Shaping a nanobody against a MoaD/ThiS family protein

Our target is a MoaD/ThiS family protein from Cellvibrionales.

Target sequence: MINLLFFGRLGDFAKNVPDTIDASTPREIIEFLQQDFPILAAELRDPHVLIAVNKSIADWDSELTDDCEVAFLPPVTGG

Starting nanobody: QVQLQESGGGLVQAGGSLRLTCALSERVPSSYKVGWFRQPPGKEREFVASLDWYIGRAHYTDSVKGRFTISRDNAENTLYLQMNSLKTEDTAVYYCAAWSVYRRDDVEGVEYWGQGTQVTVSS

Folding the sequences together gives this model.
């Protein structure tokens, strides 16, 4: 299982999203979220949203390992 | 709601093979896993194998890796468990199950259960 975090304004769209998901890449995560939480998935497709895996910047096709943390960070507006 | 119906159980000698079949009454949501659990005599129901229906990725409990293969037929809406090199420890009621990708592969996470099919492995 992968641990999910949504920072900043992304958290406003993730209110009912479960804390964990079974997925192998961040791309799979957004594909599942598109089915179940389409508004959040649309916000995550903003090209300025960053992905971090275990606090290191990653991309959409990074291979995820069990119990890792995937964080989605909104565009920086003041820092 | 989706209904799950297992078949293919029976009596087999150790070292033998069986293939379990699970017929699904309708398509599961694309964010769902399907799989197999088993309940050995006098023990709790335990995870055996899962398949992400949409992606096709499989997971297995350690004791069955290399011996069991989970697969699907999308056209027939059917899940399979091929069980090779069977051991007496594999004796159990086998259950087909379905649950979301947001849930762990454990009994508490399962949303839909089949009726179960008995597998008995004799020595």
């Amino acid at each position: 299982m992968i641990n999910l975090l949504f920072f900043g304004r992304l958290g406003d769209f993730a209110k009912n999203v479960p804390d964990t998901i079974d997925a192998s890449t961040p791309r799979e995560i957004i594909e599942f979220l598109q089915q179940d939480f389409p508004i959040l998935a649309a916000e995550l497709r903003d090209p300025h949203v960053l992905i971090a895996v275990n606090k290191s910047i990653a991309d959409w096709d990074s291979e995820l390992t069990d119990d890792c943390e995937v964080a989605f960070l909104p565009p920086v507006t003041g820092g | 709601q989706v209904q799950l119906q297992e078949s293919g159980g029976g009596l087999v000698q150790a070292g033998g093979s069986l293939r379990l079949t699970c017929a699904l009454s309708e398509r599961v949501p694309s964010s769902y896993k399907v799989g197999w659990f088993r309940q050995p005599p006098g023990k709790e129901r335990e995870f055996v194998a899962s398949l992400d229906w949409y992606i096709g990725r499989a997971h297995y409990t350690d004791s069955v890796k290399g011996r069991f293969t989970i697969s699907r037929d999308n056209a027939e809406n059917t899940l399979y468990l091929q069980m090779n090199s069977l051991k007496t420890e594999d004796t159990a009621v086998y259950y087909c199950a379905a649950w979301s990708v947001y849930r762990r592969d454990d009994v508490e996470g399962v949303e839909y259960w089949g009726q179960g099919t008995q597998v008995t492995v004799s020595s």

Numbering runs sequentially along each chain, without an antibody scheme. The target's site combines a helical stretch, where F32 sits among E28, E31, Q35 and D36, with loop residues including M1, P18, I21 and D22. Think of greasy patches bordered by acids. All structures and outcomes here are computed, and none is measured.

Initially, the binder's CDR1 hydrogen-bonds to target Q35 and D36 and forms a salt bridge with target D22. CDR2 reaches target S24, E28 and F32, while CDR3 lies against both loop and helix. Each step swaps binder residues in the current lead, our best design so far.

We begin with D52->N in CDR2 and Y102->R in CDR3. Predicted effect on affinity: strongly detrimental. In the lead, binder D52 only grazes target F32, while the tyrosine rests on target P18, I21 and D36 and hydrogen-bonds to that aspartate. The variant cannot be placed reliably, and we cannot divide the blame.

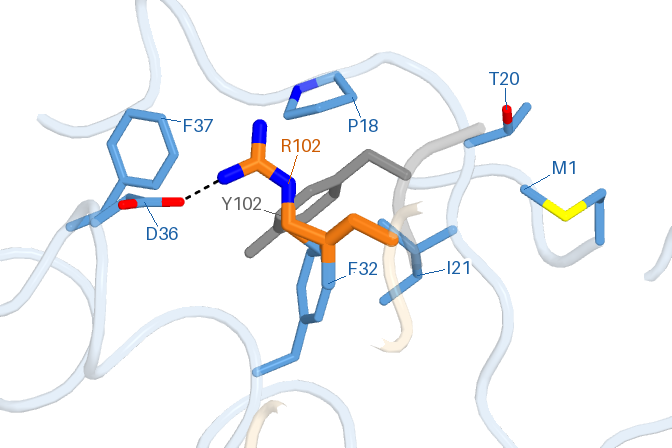
Binder Y102->R near target P18, I21 and D36, with the old side chain gray, the new one orange and target residues blue. In every panel, a dashed line is a polar contact in that particular model; only those that persist from model to model count as bonds in the text.

Next is I55->V in CDR2. Its modelled effect on binding is neutral. Isoleucine touches target E28 and F32, whereas the shorter valine reaches only E28. That lost contact seems to matter little here, and the lead stays.

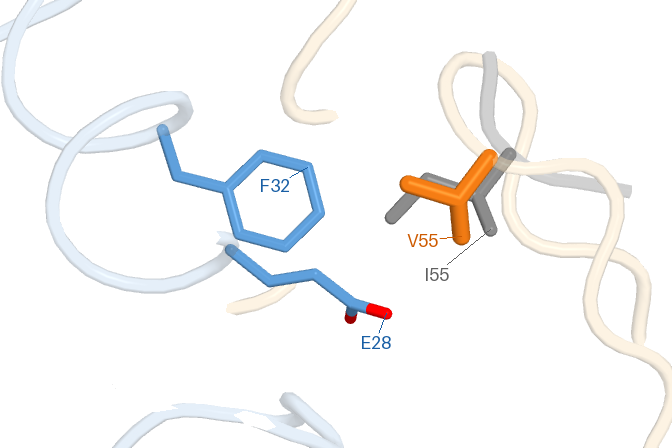
Binder I55->V beside target E28 and F32.

Now take Y102->I alone. One would expect this variant to bind far more weakly than the current lead. No dependable pose emerges. Isoleucine is hydrophobic, so greasiness alone apparently cannot replace the tyrosine's fit against target P18, I21 and D36.

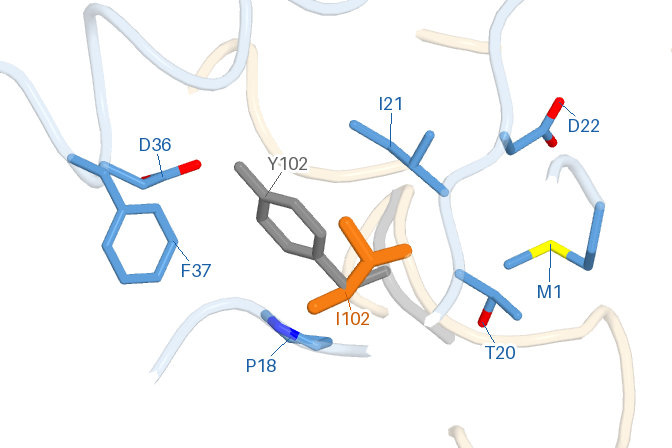
Binder Y102->I, overlaid on the earlier pose, near target P18, I21 and D36.

Here's the takeaway for S31->Q in CDR1 with Y102->W: predicted binding deteriorates sharply. Both original residues hydrogen-bond to target D36. Their larger replacements might crowd that spot, but the variant's placement is too uncertain to tell.

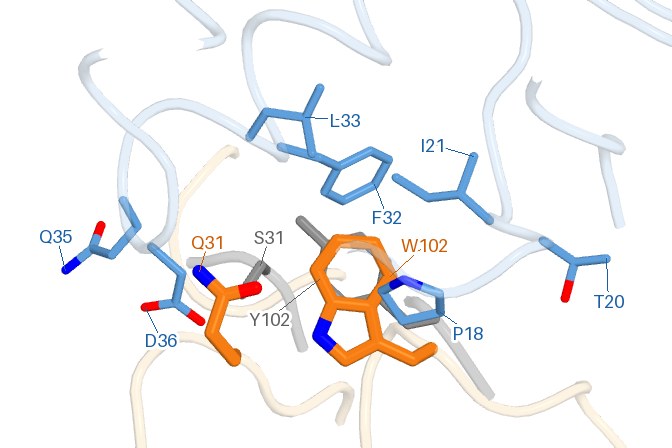
Binder Y102->W and S31->Q around target I21, F32 and D36.

Introducing S31->N with R57->E in CDR2 greatly decreases predicted affinity. The arginine hydrogen-bonds to target S24 and pairs with target E28, so a glutamate would plausibly be repelled. We have no trustworthy new pose, though, and the serine bonded to target D36 changes too.

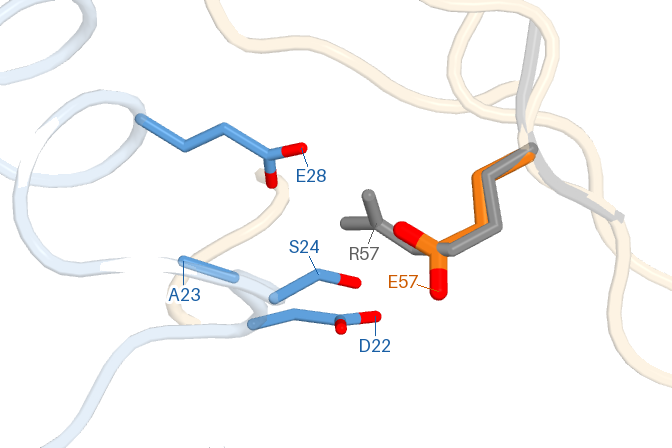
Binder R57->E, overlaid on the earlier pose, near target D22, S24 and E28.

The next step pairs Y102->M with R103->V in CDR3. Expected effect on affinity: heavily detrimental. The arginine only brushes target M1, making the well-packed tyrosine ring the likelier loss, but the variant has no clear pose to check.

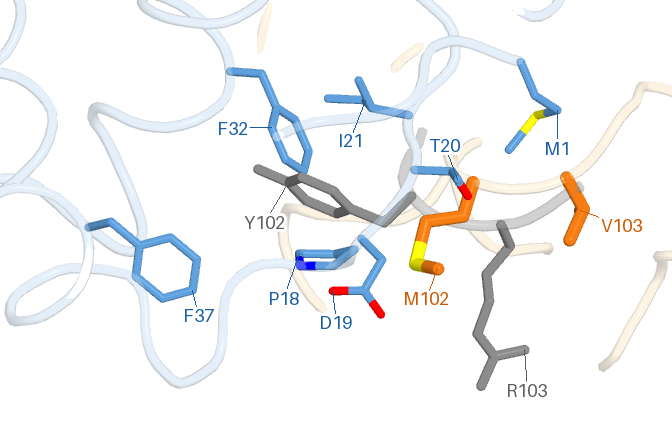
Binder Y102->M and R103->V near target M1, P18 and I21.

The predicted effect of D52->A on binding is positive, and this becomes the current lead. Alanine, like aspartate, hardly meets target F32. Elsewhere, binder S31 now leans on target Q35, and binder R57 trades its hydrogen bond to target S24 for one to the D22 backbone, also touching A23. Perhaps removing a charge beside an aromatic ring, on an acidic surface, lets the neighbors settle.

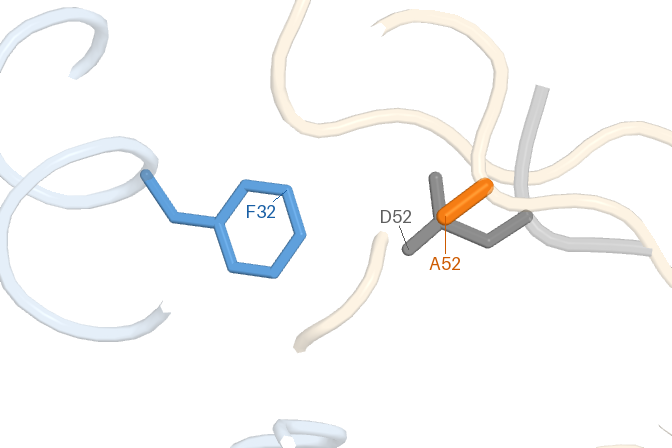
Binder D52->A beside target F32.

With S30->D and S31->N in CDR1, one would expect weaker binding than the new lead's. The asparagine preserves serine's contacts with target F32, Q35 and D36, but position 30 loses its hydrogen bond to Q35. Binder Y102 also lets go of target D36. Added negative charge may be unwelcome here.

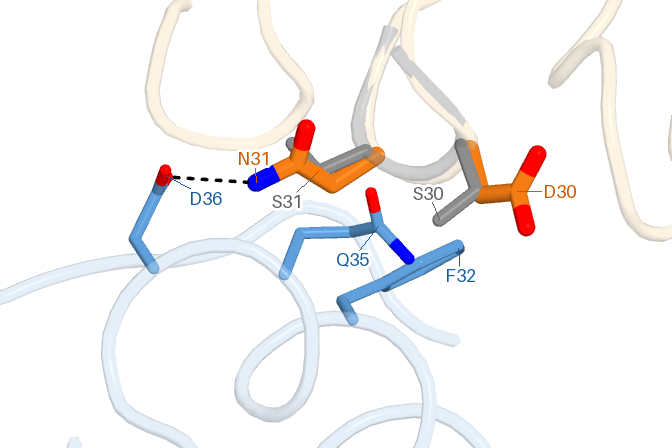
Binder S31->N and S30->D against target F32, Q35 and D36.

The takeaway for V101->L with Y102->F in CDR3 is that computed binding deteriorates badly. Leucine keeps the backbone hydrogen bond to target D22 but leaves target I21. Phenylalanine, lacking a hydroxyl, gives up target D36 and meets L33 and F37. Binder S31 and K33 lose packing too, suggesting a wider disturbance.

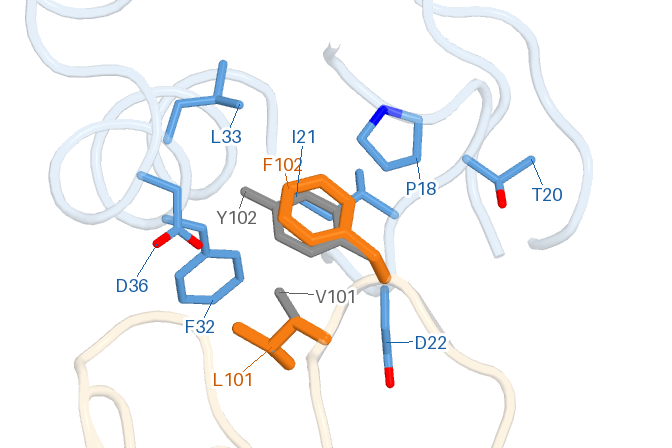
Binder Y102->F and V101->L among target I21, D22, L33 and D36.

Introducing Y102->R by itself greatly lowers predicted affinity. No convincing pose replaces the ring's contacts with target P18, I21 and D36. Even with an acid nearby, a flexible, charged side chain seems a poor match for this partly greasy patch.

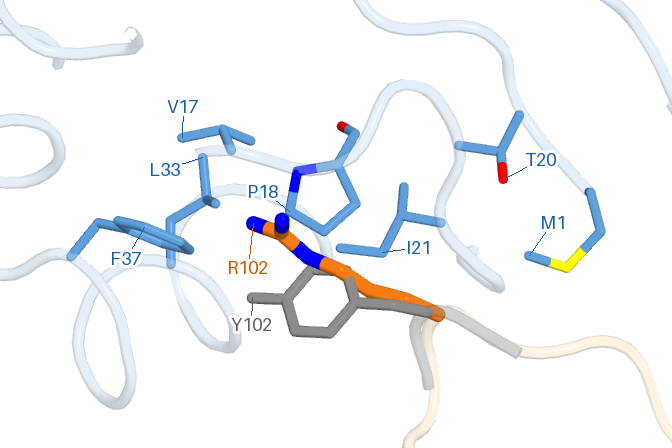
Binder Y102->R, overlaid on the earlier pose, near target P18, I21 and L33.

Now S30->N comes together with I55->V. Modelled effect on affinity: beneficial, and both swaps carry forward. Asparagine loses serine's hydrogen bond to target Q35, while valine this time retains both target E28 and F32. These contacts don't explain the gain, and valine's earlier neutral result came in a different lead.

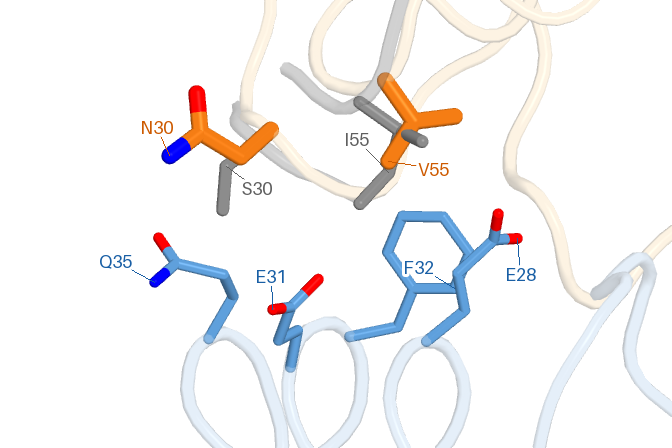
Binder I55->V and S30->N along target E28, F32 and Q35.

The computed effect of N30->E with S31->R on binding is strongly negative. Glutamate gains a backbone hydrogen bond with target Q35, and arginine turns serine's hydrogen bond to target D36 into a salt bridge. That sounds attractive, but binder Y102 stops packing against that aspartate. Bulk might be the problem, though the contacts leave it unclear.

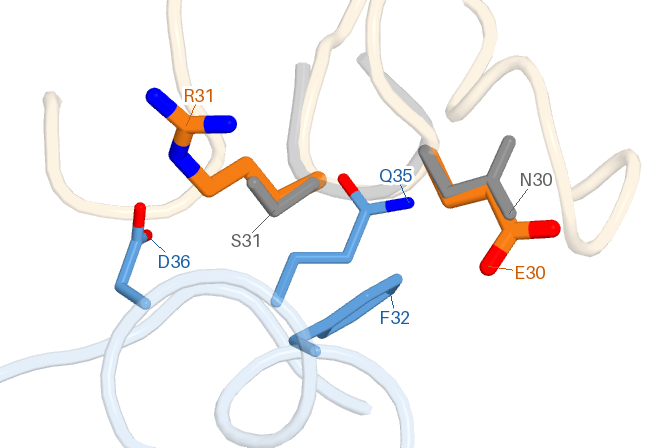
Binder S31->R and N30->E beside target F32, Q35 and D36.

Consider S31->Q with R57->Y. One would expect much weaker binding than the lead's. By now the arginine bridges target D22 and E28, which an uncharged tyrosine cannot do in the same way. The serine bonded to target D36 also goes, and the new arrangement is unresolved.

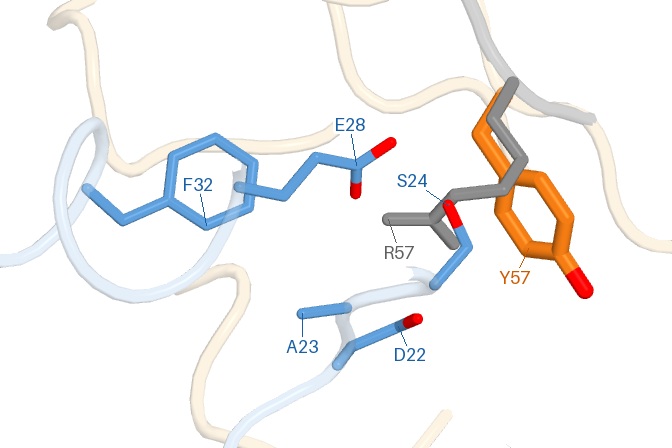
Binder R57->Y, overlaid on the earlier pose, near target D22 and E28.

Here's the takeaway for S31->A with R57->I: predicted binding falls steeply. Neither new side chain can hydrogen-bond or pair with a charge, so the old links to target D36, D22 and E28 presumably go. There is no reliable pose to confirm it.

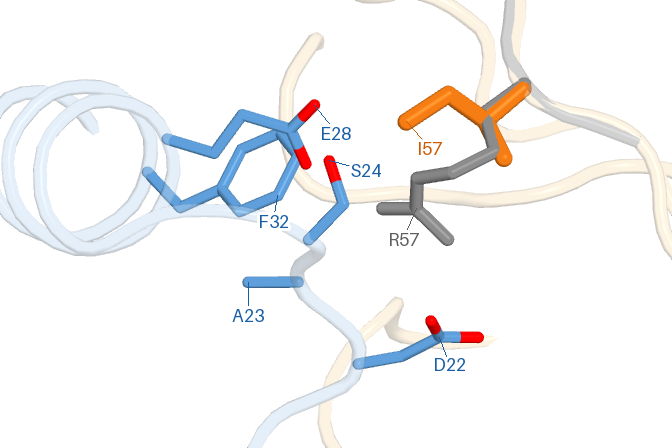
Binder R57->I, overlaid on the earlier pose, near target D22, S24 and E28.

Introducing Y102->P with R104->L in CDR3 sharply decreases expected affinity. The tyrosine lies against target P18, I21, L33 and D36, and the arginine against target M1. Proline removes the aromatic ring and may distort the loop, although where this variant sits is uncertain.

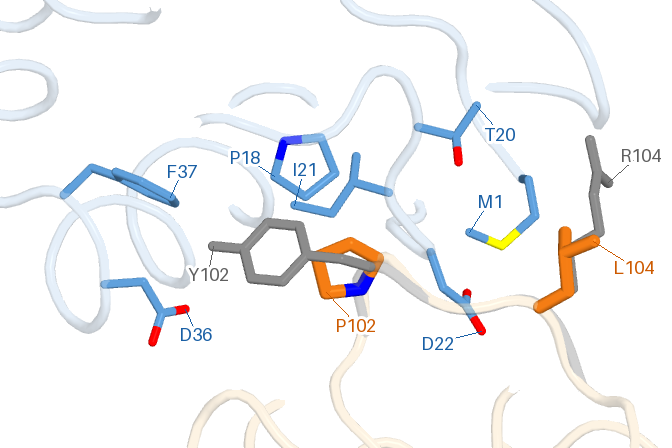
Binder Y102->P and R104->L, overlaid on the earlier pose, near target M1, P18 and I21.

We turn to Y54->I and H59->K in CDR2. Predicted effect on affinity: beneficial, giving a new lead. The tyrosine only skims target E31, whereas isoleucine settles on target F32. Lysine converts histidine's marginal contact with target D22 into a salt bridge. Binder N30, A52 and V55 also gain contacts with the target helix, although binder Y102 releases target D36. Both swaps look chemically well matched, and either could drive the gain.

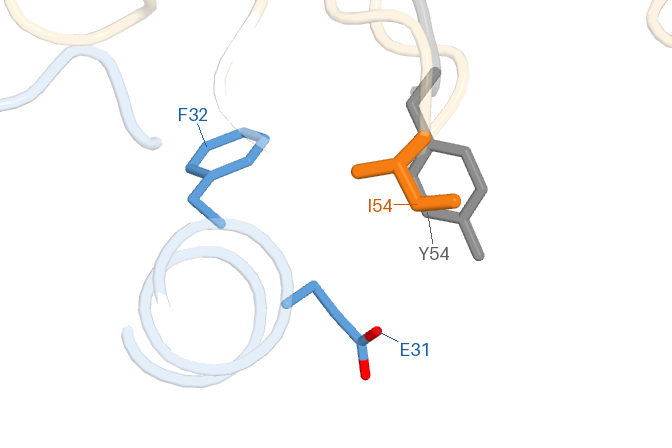
Binder Y54->I beside target E31 and F32.

The modelled effect of K33->H in CDR1 with R103->L on binding is strongly negative. Histidine offers target D22 a hydrogen bond in place of lysine's salt bridge, while position 103 still scarcely reaches target M1. The newly gained helix contacts disappear, although binder Y102 recovers target D36. Losing positive charge at both positions may be costly.

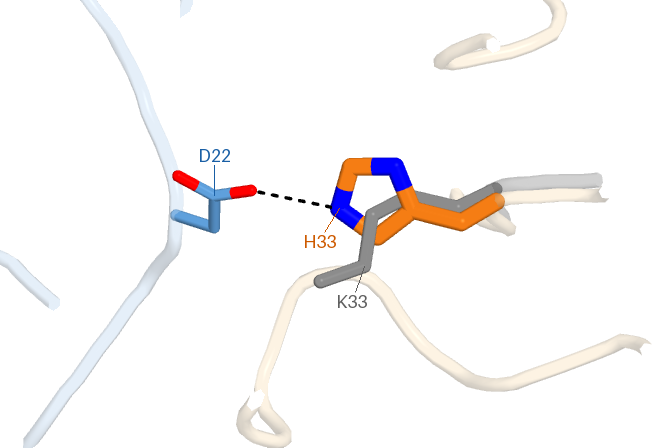
Binder K33->H beside target D22.

For K33->R with Y102->W, one would expect weaker binding than the current lead's. Arginine maintains the salt bridge to target D22. Tryptophan reaches beyond target P18 and I21 to L4, V17, L33 and F37, and hydrogen-bonds to D36. Yet binder N30, A52 and V55 lose their recent helix contacts, so accommodating larger residues may compromise the fit elsewhere.

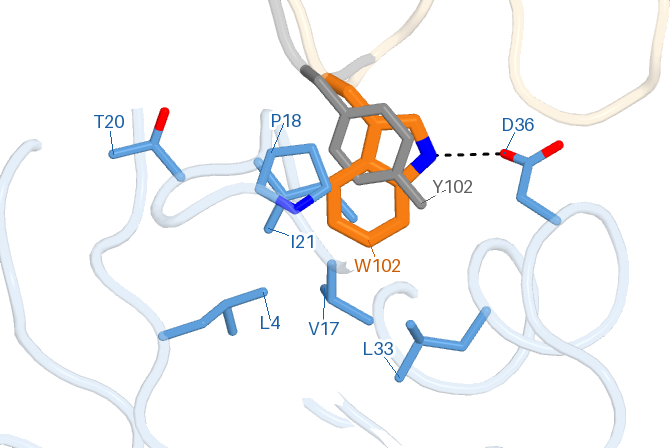
Binder Y102->W among target L4, V17, P18, I21, L33 and D36.

The takeaway for V55->F is that predicted binding holds steady. Both side chains cover target E28, E31 and F32. Binder P29 and S31 gain packing on target Q35, and binder Y102 bonds to target D36, but binder A52 leaves target F32. These changes seem to balance, and valine stays.

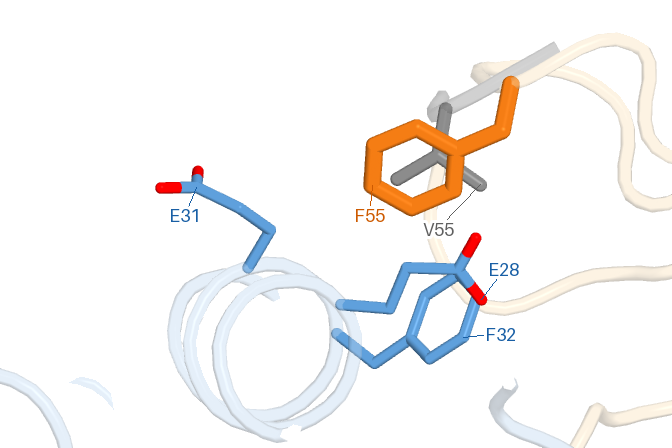
Binder V55->F against target E28, E31 and F32.

The best design overall carries S30->N, D52->A, Y54->I, I55->V and H59->K. It is predicted to bind far better than the starting nanobody, with a confidently modelled interface.

Final sequence: QVQLQESGGGLVQAGGSLRLTCALSERVPNSYKVGWFRQPPGKEREFVASLAWIVGRAKYTDSVKGRFTISRDNAENTLYLQMNSLKTEDTAVYYCAAWSVYRRDDVEGVEYWGQGTQVTVSS

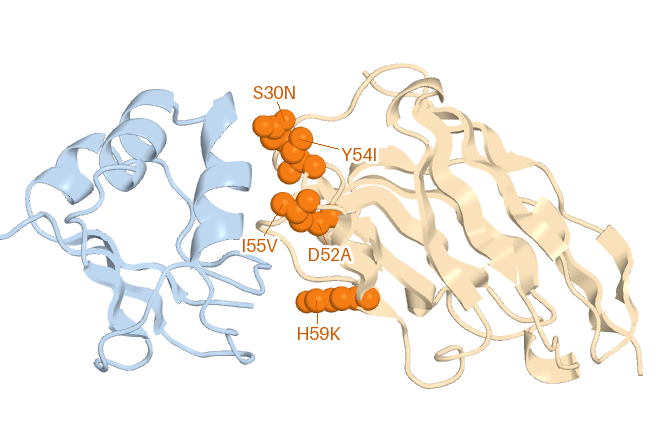
The final complex, with the target pale blue, the binder pale orange and side chains changed from the start as orange spheres.

So what does this target want? The predictions favor compact hydrophobic side chains at binder positions 52, 54 and 55, gathered over target F32, with some freedom of size at 55. They also favor positive charges: binder K33, R57 and K59 converge on target D22, and the arginine also reaches target E28. Among the retained swaps, only D52->A shows a benefit in isolation.

In CDR3, they favor keeping V101, with its backbone bond to target D22, and Y102, with its ring on target P18 and I21. Every variant replacing that tyrosine fares worse, even though its hydrogen bond to target D36 appears dispensable. In CDR1, they favor modest, neutral polar residues, with binder N30 by target Q35 and binder S31 by target D36.

The things to avoid, judging mostly from paired swaps, are acids at binder positions 30, 52 and 57, replacements for S31 or Y102, and loss of the positive charges facing target D22. And judge the whole interface, because extra contacts at one position can accompany weaker predicted binding overall.